Antibody designs against Vibrio TusB

The target was Vibrio TusB, a small protein of the bacterial sulfur relay that modifies tRNA.

Target sequence: MLHIIQSQQAIKKALFYIVSSDTILLIEDGVYCASQNHEFYQMVSGKNVFALAEDIDARGLRPYTGNDICCIDYSGFVDLTAKNIASMTWV

Starting antibody variable domains: VH: EVQLVESGGGLVQPGGSLRLSCAASGFTFSSDDMNWVRQAPGKGLEWVANINTDGSTTYYVDSVRGRFTISRDNAKNSLYLQMNSLRAEDTAVYYCAREGWYGGVYPPNTFLYWGQGTLVTVSS VL: DIQMTQSPSTLSASVGDRVTITCRASQSINKNLAWYQQKPRKAPKLLIYKASFLLSGVPSRFSGSGSGTEFTLTISSLQPDDFATYYCQQSYNNLLTFGGGTKVEIK

Folding the sequences together gives this model.
């Protein structure tokens, strides 16, 4: 299952429903969780985690993005949603 | 089309020096971290060195630290490996390798594009 | 340094067989593992990144799994094109390391 995280606080709610095989996509303000200096990084570290590169770059987060995070662009976003039968967006 | 073409390999005596080059085309060279990976004949792969996009940060495998220097010239789309104090155990095919975007993803610290390799033989 | 131990070093199999290759890390690397295929006199080709994500264009008979210290590459039904050497590689830190390789040979 794909979990799309749109805000920093949304990850807290989503964690109750995320299983180890699920995929996490961080977008918009959710990409702050990709920073290894952020308090919520540990909530995504070790999971199947992607972040939208456009949102990372817009916030200057590229140098702080943790090694567990794989950046994707919009075409990768489309492919990721196509590969998952179900998705849920957390606002 | 992404292309990476290595050159500068050859036969050299122990203690000698060689400079490897990698000519890059088909992508924005200055936007990607570049790497050297080597493979001794009949052996496995060994990562050698990394250089970031502007050349400000480098990493080396311990066995070459102090002897090898990775560098890049973004104006010439070229990657280099200066190899000094060469030893028999440095004998290998040397690959230029690139991290990068593929199919909308950027797999960190992985090598999507490789050159054909250039052979370095260190022998008396 | 993070040591990557790959097993077996050589594997004999027939077309149609299910093949499993194992890679073990000396410390947890989360899911930061890549798999490469290499044919003789050719550069390696990336198959899988982040332990389980297939690169576009890689046949669906390839799959990867694992996290932490134990990882597997599986070929569900071996094809003639799959006889090659396979390498795992940790992508966890900036001092990258490969496994010793697994040569898959025809039986």
């Amino acid at each position: 299952m794909l979990h799309i995280i749109q805000s920093q606080q949304a990850i807290k709610k989503a964690l109750f429903y995320i299983v180890s095989s699920d995929t996490i996509l961080l977008i918009e303000d959710g990409v702050y969780c990709a920073s290894q200096n952020h308090e919520f990084y540990q909530m995504v570290s070790g999971k199947n985690v992607f972040a939208l590169a456009e949102d990372i770059d817009a916030r200057g987060l590229r140098p702080y993005t943790g090694n567990d995070i794989c950046c994707i662009d919009y075409s990768g976003f489309v492919d990721l949603t196509a590969k998952n039968i179900a998705s849920m967006t957390w606002v | 089309e992404v292309q990476l073409v290595e050159s500068g390999g050859g036969l050299v005596q122990p203690g000698g020096s060689l400079r490897l080059s990698c000519a890059a085309s088909g992508f924005t060279f200055s936007s990607d971290d570049m790497n050297w990976v080597r493979q001794a004949p009949g052996k496995g792969l060994e990562w050698v060195a990394n250089i970031n996009t502007d050349g400000s940060t480098t990493y080396y495998v311990d066995s070459v630290r102090g002897r090898f220097t990775i560098s890049r010239d973004n104006a010439k789309n070229s990657l280099y490996l200066q190899m000094n104090s060469l030893r028999a155990e440095d004998t290998a095919v040397y690959y230029c390798a690139r991290e990068g975007w593929y199919g909308g993803v950027y797999p960190p610290n992985t090598f999507l594009y490789w050159g054909q390799g250039t052979l370095v033989t260190v022998s008396s | 340094d993070i040591q990557m131990t790959q097993s077996p070093s050589t594997l004999s199999a027939s077309v149609g067989d299910r093949v499993t290759i194992t890679c073990r890390a000396s410390q947890s690397i989360n899911k930061n593992l890549a798999w490469y295929q290499q044919k003789p006199r050719k550069a390696p080709k990336l198959l899988i990144y982040k332990a389980s994500f297939l690169l576009s264009g890689v046949p669906s008979r390839f799959s990867g799994s694992g996290s932490g210290t134990e990882f597997t590459l599986t070929i569900s039904s071996l094809q003639p094109d799959d006889f090659a050497t396979y390498y795992c590689q940790q992508s966890y830190n900036n001092l990258l390391t490969f496994g010793g390789g697994t040569k898959v040979e025809i039986k």

The site centered on target residues C70 to I72, a strand flanked by loops bearing N67, D68 and D73, with G46 to F50 alongside. Numbering runs sequentially along each chain. All structures and binding outcomes here were computed, not measured. Each design was built on and compared with the reference, the best design so far, initially the starting antibody.

The first design combined heavy-chain W101F and P108F in CDR-H3. W101 had rested against target A53, C71, I72 and D73, and P108 against target C70. Predicted affinity decreased sharply. No reliable binding arrangement emerged; phenylalanine may have been too small to replace tryptophan, too bulky to replace proline, or both.

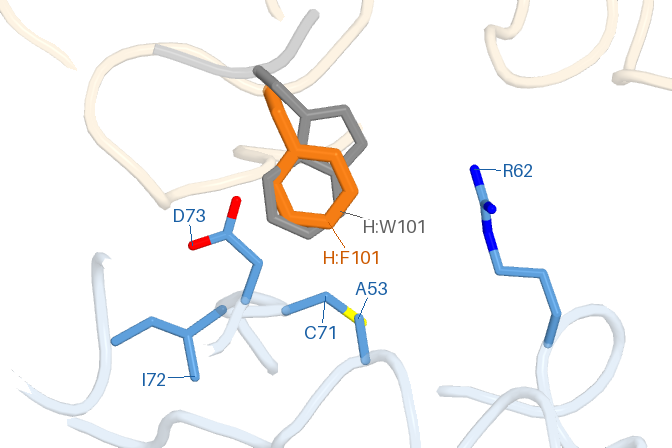
Heavy-chain W101F with target A53, R62 and C71 to D73; close-ups show old side chains gray, new ones orange and target residues blue. Only one of the repeated predictions is pictured each time, with dashes for its possible hydrogen bonds; the text goes by what most predictions agree on, which may be fewer bonds.

Heavy-chain P108D came with light-chain S52R, replacing the proline against target C70 and a serine that grazed target N48. The design underperformed in silico. R52 hydrogen-bonded to target T23 and the S21 backbone, but D108 only brushed target I69, and light-chain K50 lost its bond to the target D68 backbone. An acid may have been unwelcome near this already acidic loop.

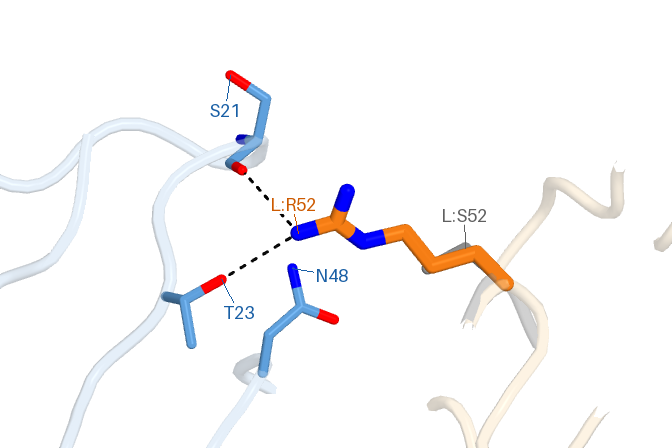
Light-chain S52R with target S21, T23 and N48.

Heavy-chain N109R and light-chain S52K changed residues that lightly touched target N67 and N48, respectively. Predicted affinity was essentially unchanged. Heavy-chain P108 gained contact with target N67, but both new side chains stayed peripheral, probably too loosely engaged for their charges to matter.

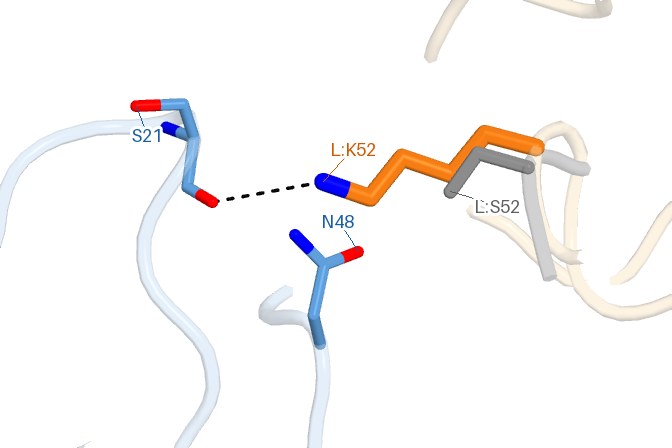
Light-chain S52K with target S21 and N48.

Light-chain Y49F and F53L altered two aromatics, the first lying against target C70, the second against target N48 and F50. The pair was predicted to weaken binding greatly. F49 kept its contact, but L53 hardly reached target F50. Light-chain K31 also left target K47 and N48, and light-chain K50 lost its bond to the target N67 backbone. The ring at 53 may have supported this whole flank.

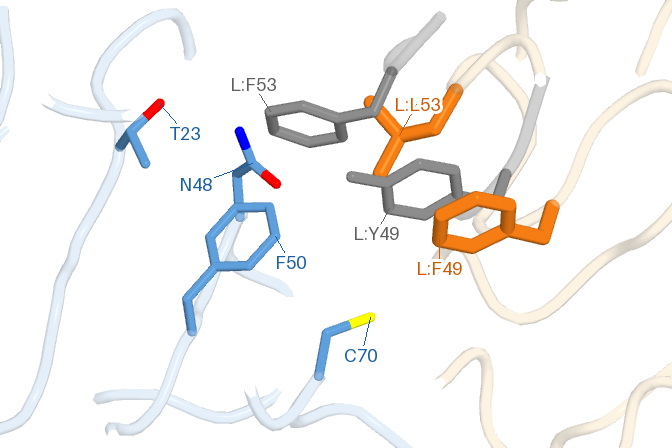
Light-chain F53L and Y49F with target T23, N48, F50 and C70.

Heavy-chain V105Y was joined by light-chain N32K, F53A and Y92T. The old residues had, in order, contacted target I72, hydrogen-bonded to D68, covered N48 and F50, and bonded through the backbone to N67. By the model, this design was far less likely to bind. It had no dependable placement; crowding at 105 and lost aromatic surface at 53 were both plausible causes.

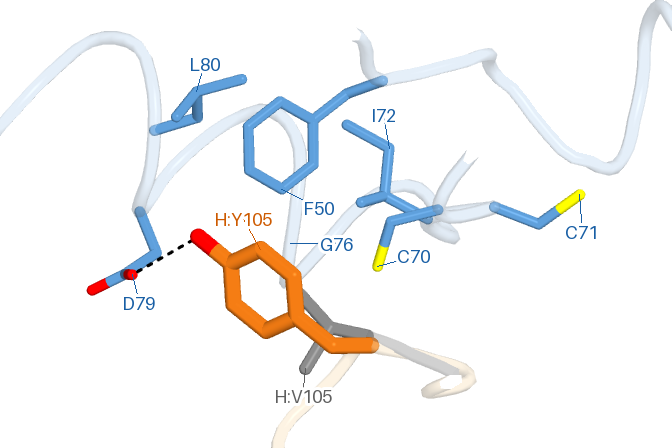
Heavy-chain V105Y with target F50, C70 to I72, G76, D79 and L80.

Next came heavy-chain Y106R and P107N with light-chain N32S and L54H. Y106 had paired backbones with target C71, P107 had grazed C70, N32 had bonded to D68, and L54 had no lasting contact. Predicted affinity decreased. R106 kept the backbone bond and N107 settled against target C70, but R106 lay near the likewise positive target R62. Light-chain S32 and N30 both lacked bonds to target D68. Repulsion and those losses probably outweighed the added packing.

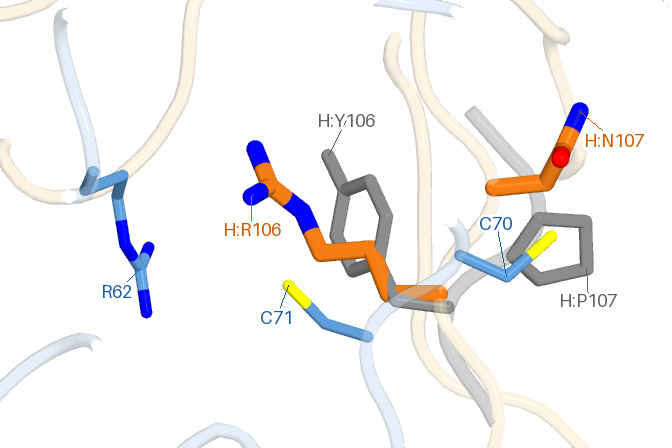
Heavy-chain Y106R and P107N with target R62, C70 and C71.

Heavy-chain P108Q and light-chain N30H replaced the proline on target C70 and an asparagine that lay against target G46 and D68, hydrogen-bonding to the latter. The design outperformed the reference in silico and took its place. H30 preserved those contacts, and Q108 bonded to target N67, although light-chain K50 lost its bond to the target D68 backbone. Glutamine's flexible, neutral amide may have suited this polar loop.

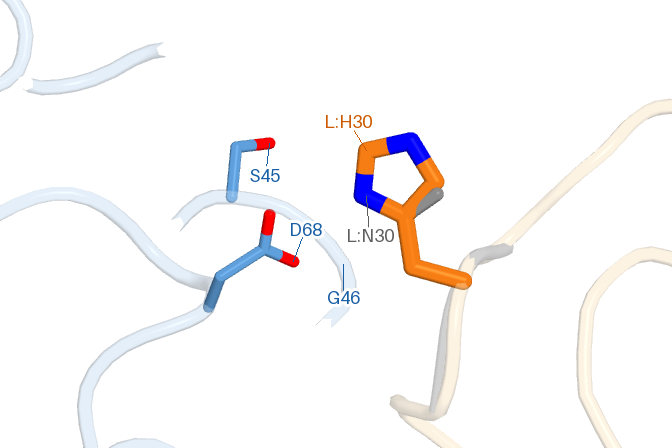
Light-chain N30H with target S45, G46 and D68.

Heavy-chain Q108V and light-chain K31T changed that glutamine, bonded to target N67, and a lysine lying along target K47 and N48. A large drop in predicted affinity followed. The model found no convincing complex, perhaps because short, branched side chains could not reach as far as the long ones had.

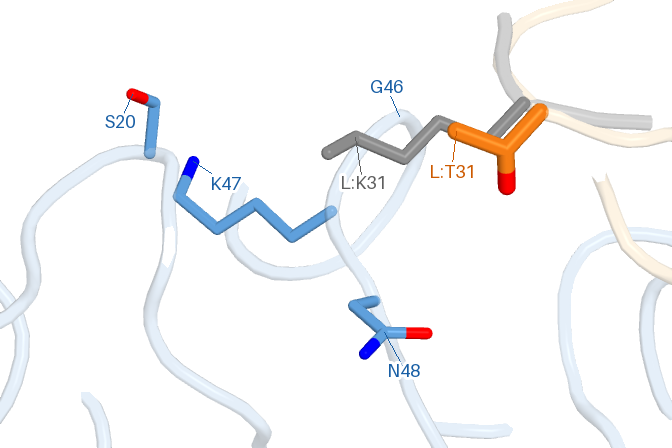
Light-chain K31T with target S20 and G46 to N48.

Heavy-chain W101F returned with light-chain K31L, Y49F and K50E. W101 had covered target A53 and C71 to D73, K31 had met K47 and N48, Y49 had skimmed F50 and C70, and K50 had bonded to the N67 backbone. Binding was predicted to weaken severely. Without a credible complex the cause stayed uncertain, though both the smaller ring and an acid near target D68 were suspects.

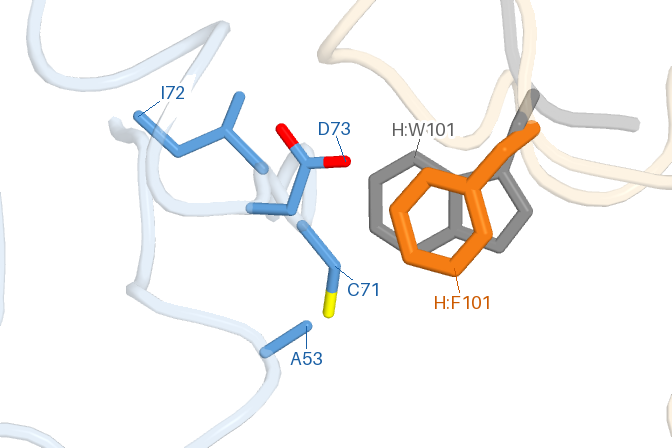
Heavy-chain W101F with target A53 and C71 to D73.

Heavy-chain G104D, V105L and P107R accompanied light-chain Y92L. G104 had paired backbones with target D73, V105 had touched I72, P107 had grazed C70, and the Y92 backbone had bonded to N67. The design fell far behind in silico. Its placement was unresolved; an aspartate beside target D73 could have been repelled, and losing glycine and proline could have reshaped the loop.

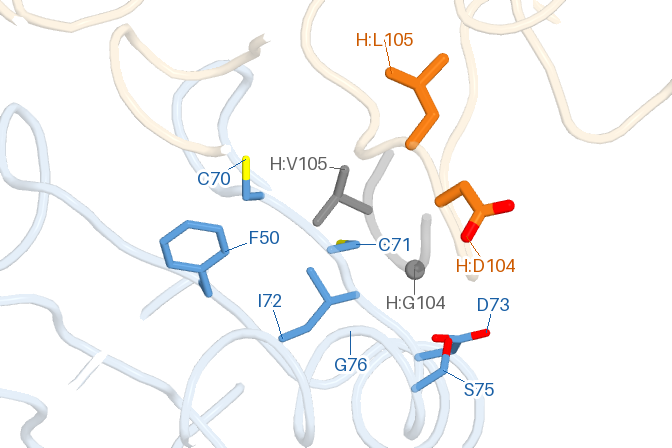
Heavy-chain G104D and V105L with target F50, C70 to D73, S75 and G76.

Heavy-chain T57Q, at a position without steady target contact, was paired with light-chain K31H, which replaced the lysine along target K47 and N48. The model judged binding less likely. Q57 stayed clear, while H31 kept the packing and bonded to the target G46 backbone. Light-chain K50 switched its backbone partner from target N67 to D68 and met C70. These contacts did not readily explain the decline.

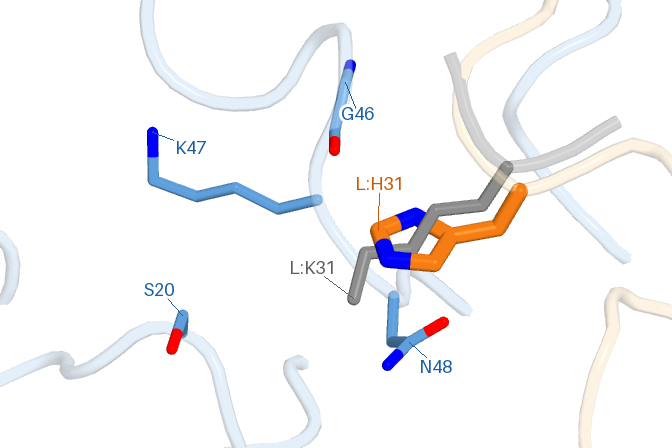
Light-chain K31H with target S20 and G46 to N48.

Heavy-chain G104P and Q108R replaced residues that hydrogen-bonded to target D73 and N67, respectively. Together they were predicted to weaken binding. P104 touched target G76 but lacked the D73 bond, R108 bonded to the target T65 backbone instead, and heavy-chain W101 lost contact with target D73. Proline, rigid and without an amide hydrogen, probably disturbed the backbone pairing.

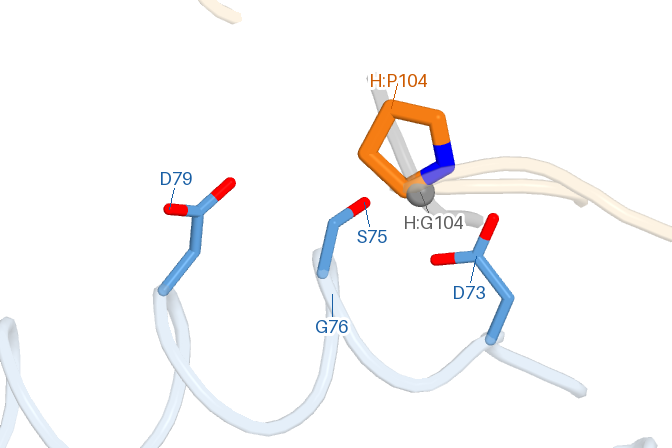
Heavy-chain G104P with target D73, S75, G76 and D79.

Heavy-chain Y102R changed a residue with no persistent contact, while light-chain H30N reverted the histidine against target G46 and D68. Predicted affinity held about level. R102 stayed unengaged, and N30 made the same contacts as histidine, including the hydrogen bond. Either residue apparently served at 30, suggesting, without isolating it, that heavy-chain P108Q had driven the earlier gain.

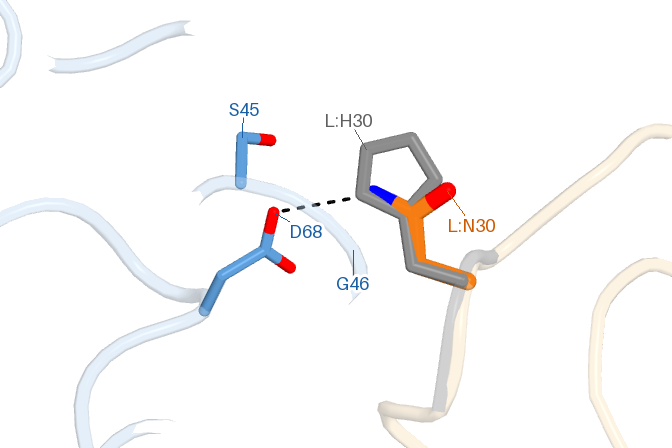
Light-chain H30N with target S45, G46 and D68.

Heavy-chain D54N and L112A involved two residues that made no steady contact with the target. Predicted affinity increased, and this design became the reference. Neither new residue engaged the target, but light-chain Y49 settled onto target F50 and light-chain K50 onto target C70, while heavy-chain Q108 lost its bond to target N67. The benefit was presumably indirect, through loop positioning or reduced negative charge.

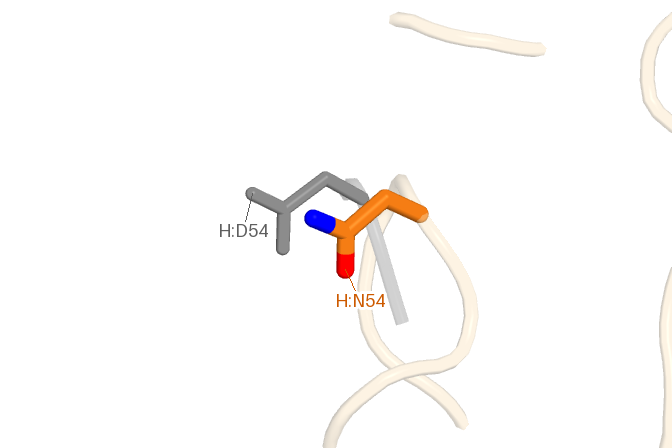
Heavy-chain D54N, with no target residue near enough to be drawn.

Heavy-chain G104K and Y106F were combined with light-chain Y49N and F53D. The first two positions had paired backbones with target D73 and C71; Y49 had covered target F50 and C70, and F53 target N48 and F50. This design was much less likely to bind, by the model. No trustworthy arrangement appeared, plausibly because small polar residues replaced both rings around target F50.

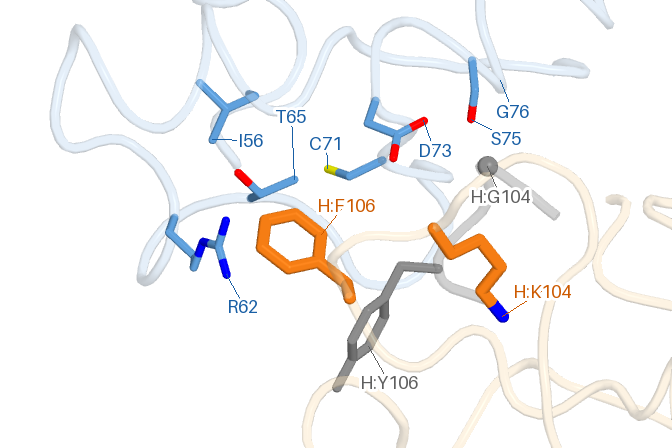
Heavy-chain Y106F and G104K with target I56, R62, T65, C71, D73, S75 and G76.

Light-chain H30G and N32V replaced two hydrogen-bond partners of target D68, of which H30 also lay against target G46. The design underperformed by a wide margin in silico. G30 lost contact, and V32 touched D68 without bonding. New bonds to the target backbone elsewhere apparently could not compensate for depriving this carboxylate of two donors.

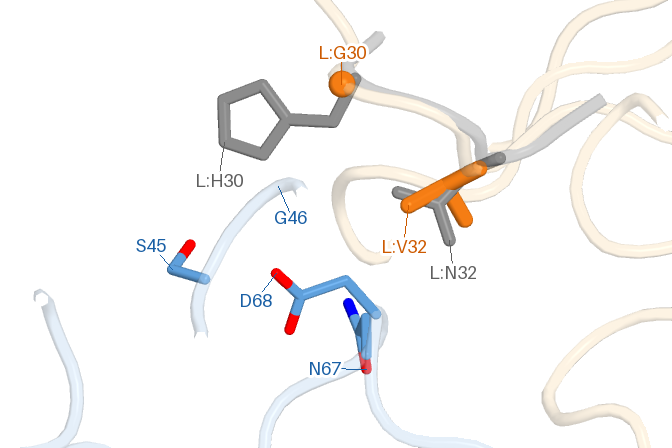
Light-chain N32V and H30G with target S45, G46, N67 and D68.

Heavy-chain G103S and light-chain H30Y changed a glycine skimming target G76 and D79 and the histidine on target G46 and D68. Predicted affinity fell steeply. S103 just reached target D79, while Y30 kept only G46, and light-chain N32 also lost its bond to D68. Tyrosine was possibly too long to donate as histidine or asparagine had.

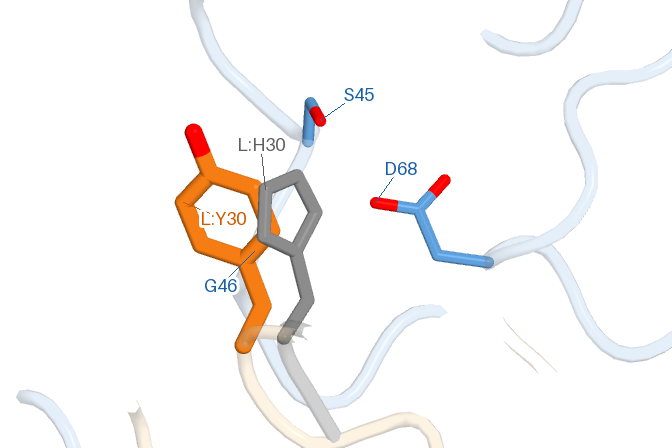
Light-chain H30Y with target S45, G46 and D68.

Heavy-chain S56D and G103K came with light-chain S91Q and Y92R. S56 and S91 had no steady contacts, G103 had skimmed target G76 and D79, and the Y92 backbone had bonded to target N67. The combination was predicted to strengthen binding and became the reference. R92 kept that bond and added a salt bridge to target D68, while K103 brushed target S75 and D79, and D56 and Q91 stayed clear. Heavy-chain Y106 gained packing on target C71, and heavy-chain Q108 bonded to the target N67 backbone. The salt bridge was a likely contributor, though no design isolated it.

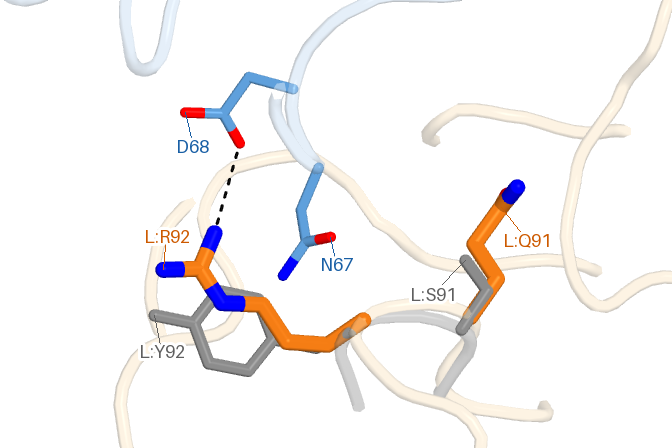
Light-chain Y92R and S91Q with target N67 and D68.

That design was the best overall, far outperforming the start in silico with a confidently modelled interface. It carried heavy-chain D54N, S56D, G103K, P108Q and L112A, and light-chain N30H, S91Q and Y92R.

Final sequence: VH: EVQLVESGGGLVQPGGSLRLSCAASGFTFSSDDMNWVRQAPGKGLEWVANINTNGDTTYYVDSVRGRFTISRDNAKNSLYLQMNSLRAEDTAVYYCAREGWYKGVYPQNTFAYWGQGTLVTVSS VL: DIQMTQSPSTLSASVGDRVTITCRASQSIHKNLAWYQQKPRKAPKLLIYKASFLLSGVPSRFSGSGSGTEFTLTISSLQPDDFATYYCQQQRNNLLTFGGGTKVEIK

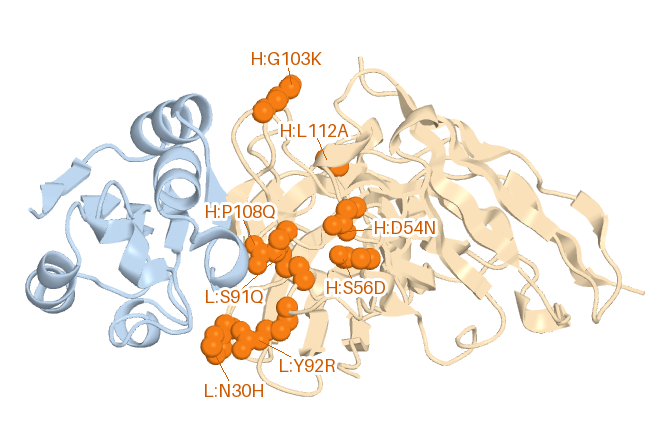
The final complex, with the target pale blue, the binder pale orange and side chains differing from the start as orange spheres.

The predictions favored surrounding target D68 with hydrogen-bond donors and a positive charge: light-chain histidine or asparagine at 30, asparagine at 32 and arginine at 92. Along the target strand, they favored heavy-chain W101 for broad packing, compact V105 against I72, and G104 and Y106 for backbone pairing with D73 and C71. Heavy-chain Q108 and light-chain K50 supplied long polar side chains toward target N67. Light-chain Y49 and F53 provided aromatic cover around target F50, with light-chain K31 along target K47 and N48.

Because replacements always came in groups, the cautions remained inferences. The predictions argued against shrinking the contacting aromatics, replacing heavy-chain G104, removing donors from target D68, placing acids near it, or bringing a positive charge close to target R62. Extra hydrogen bonds at the rim did not by themselves raise predicted affinity.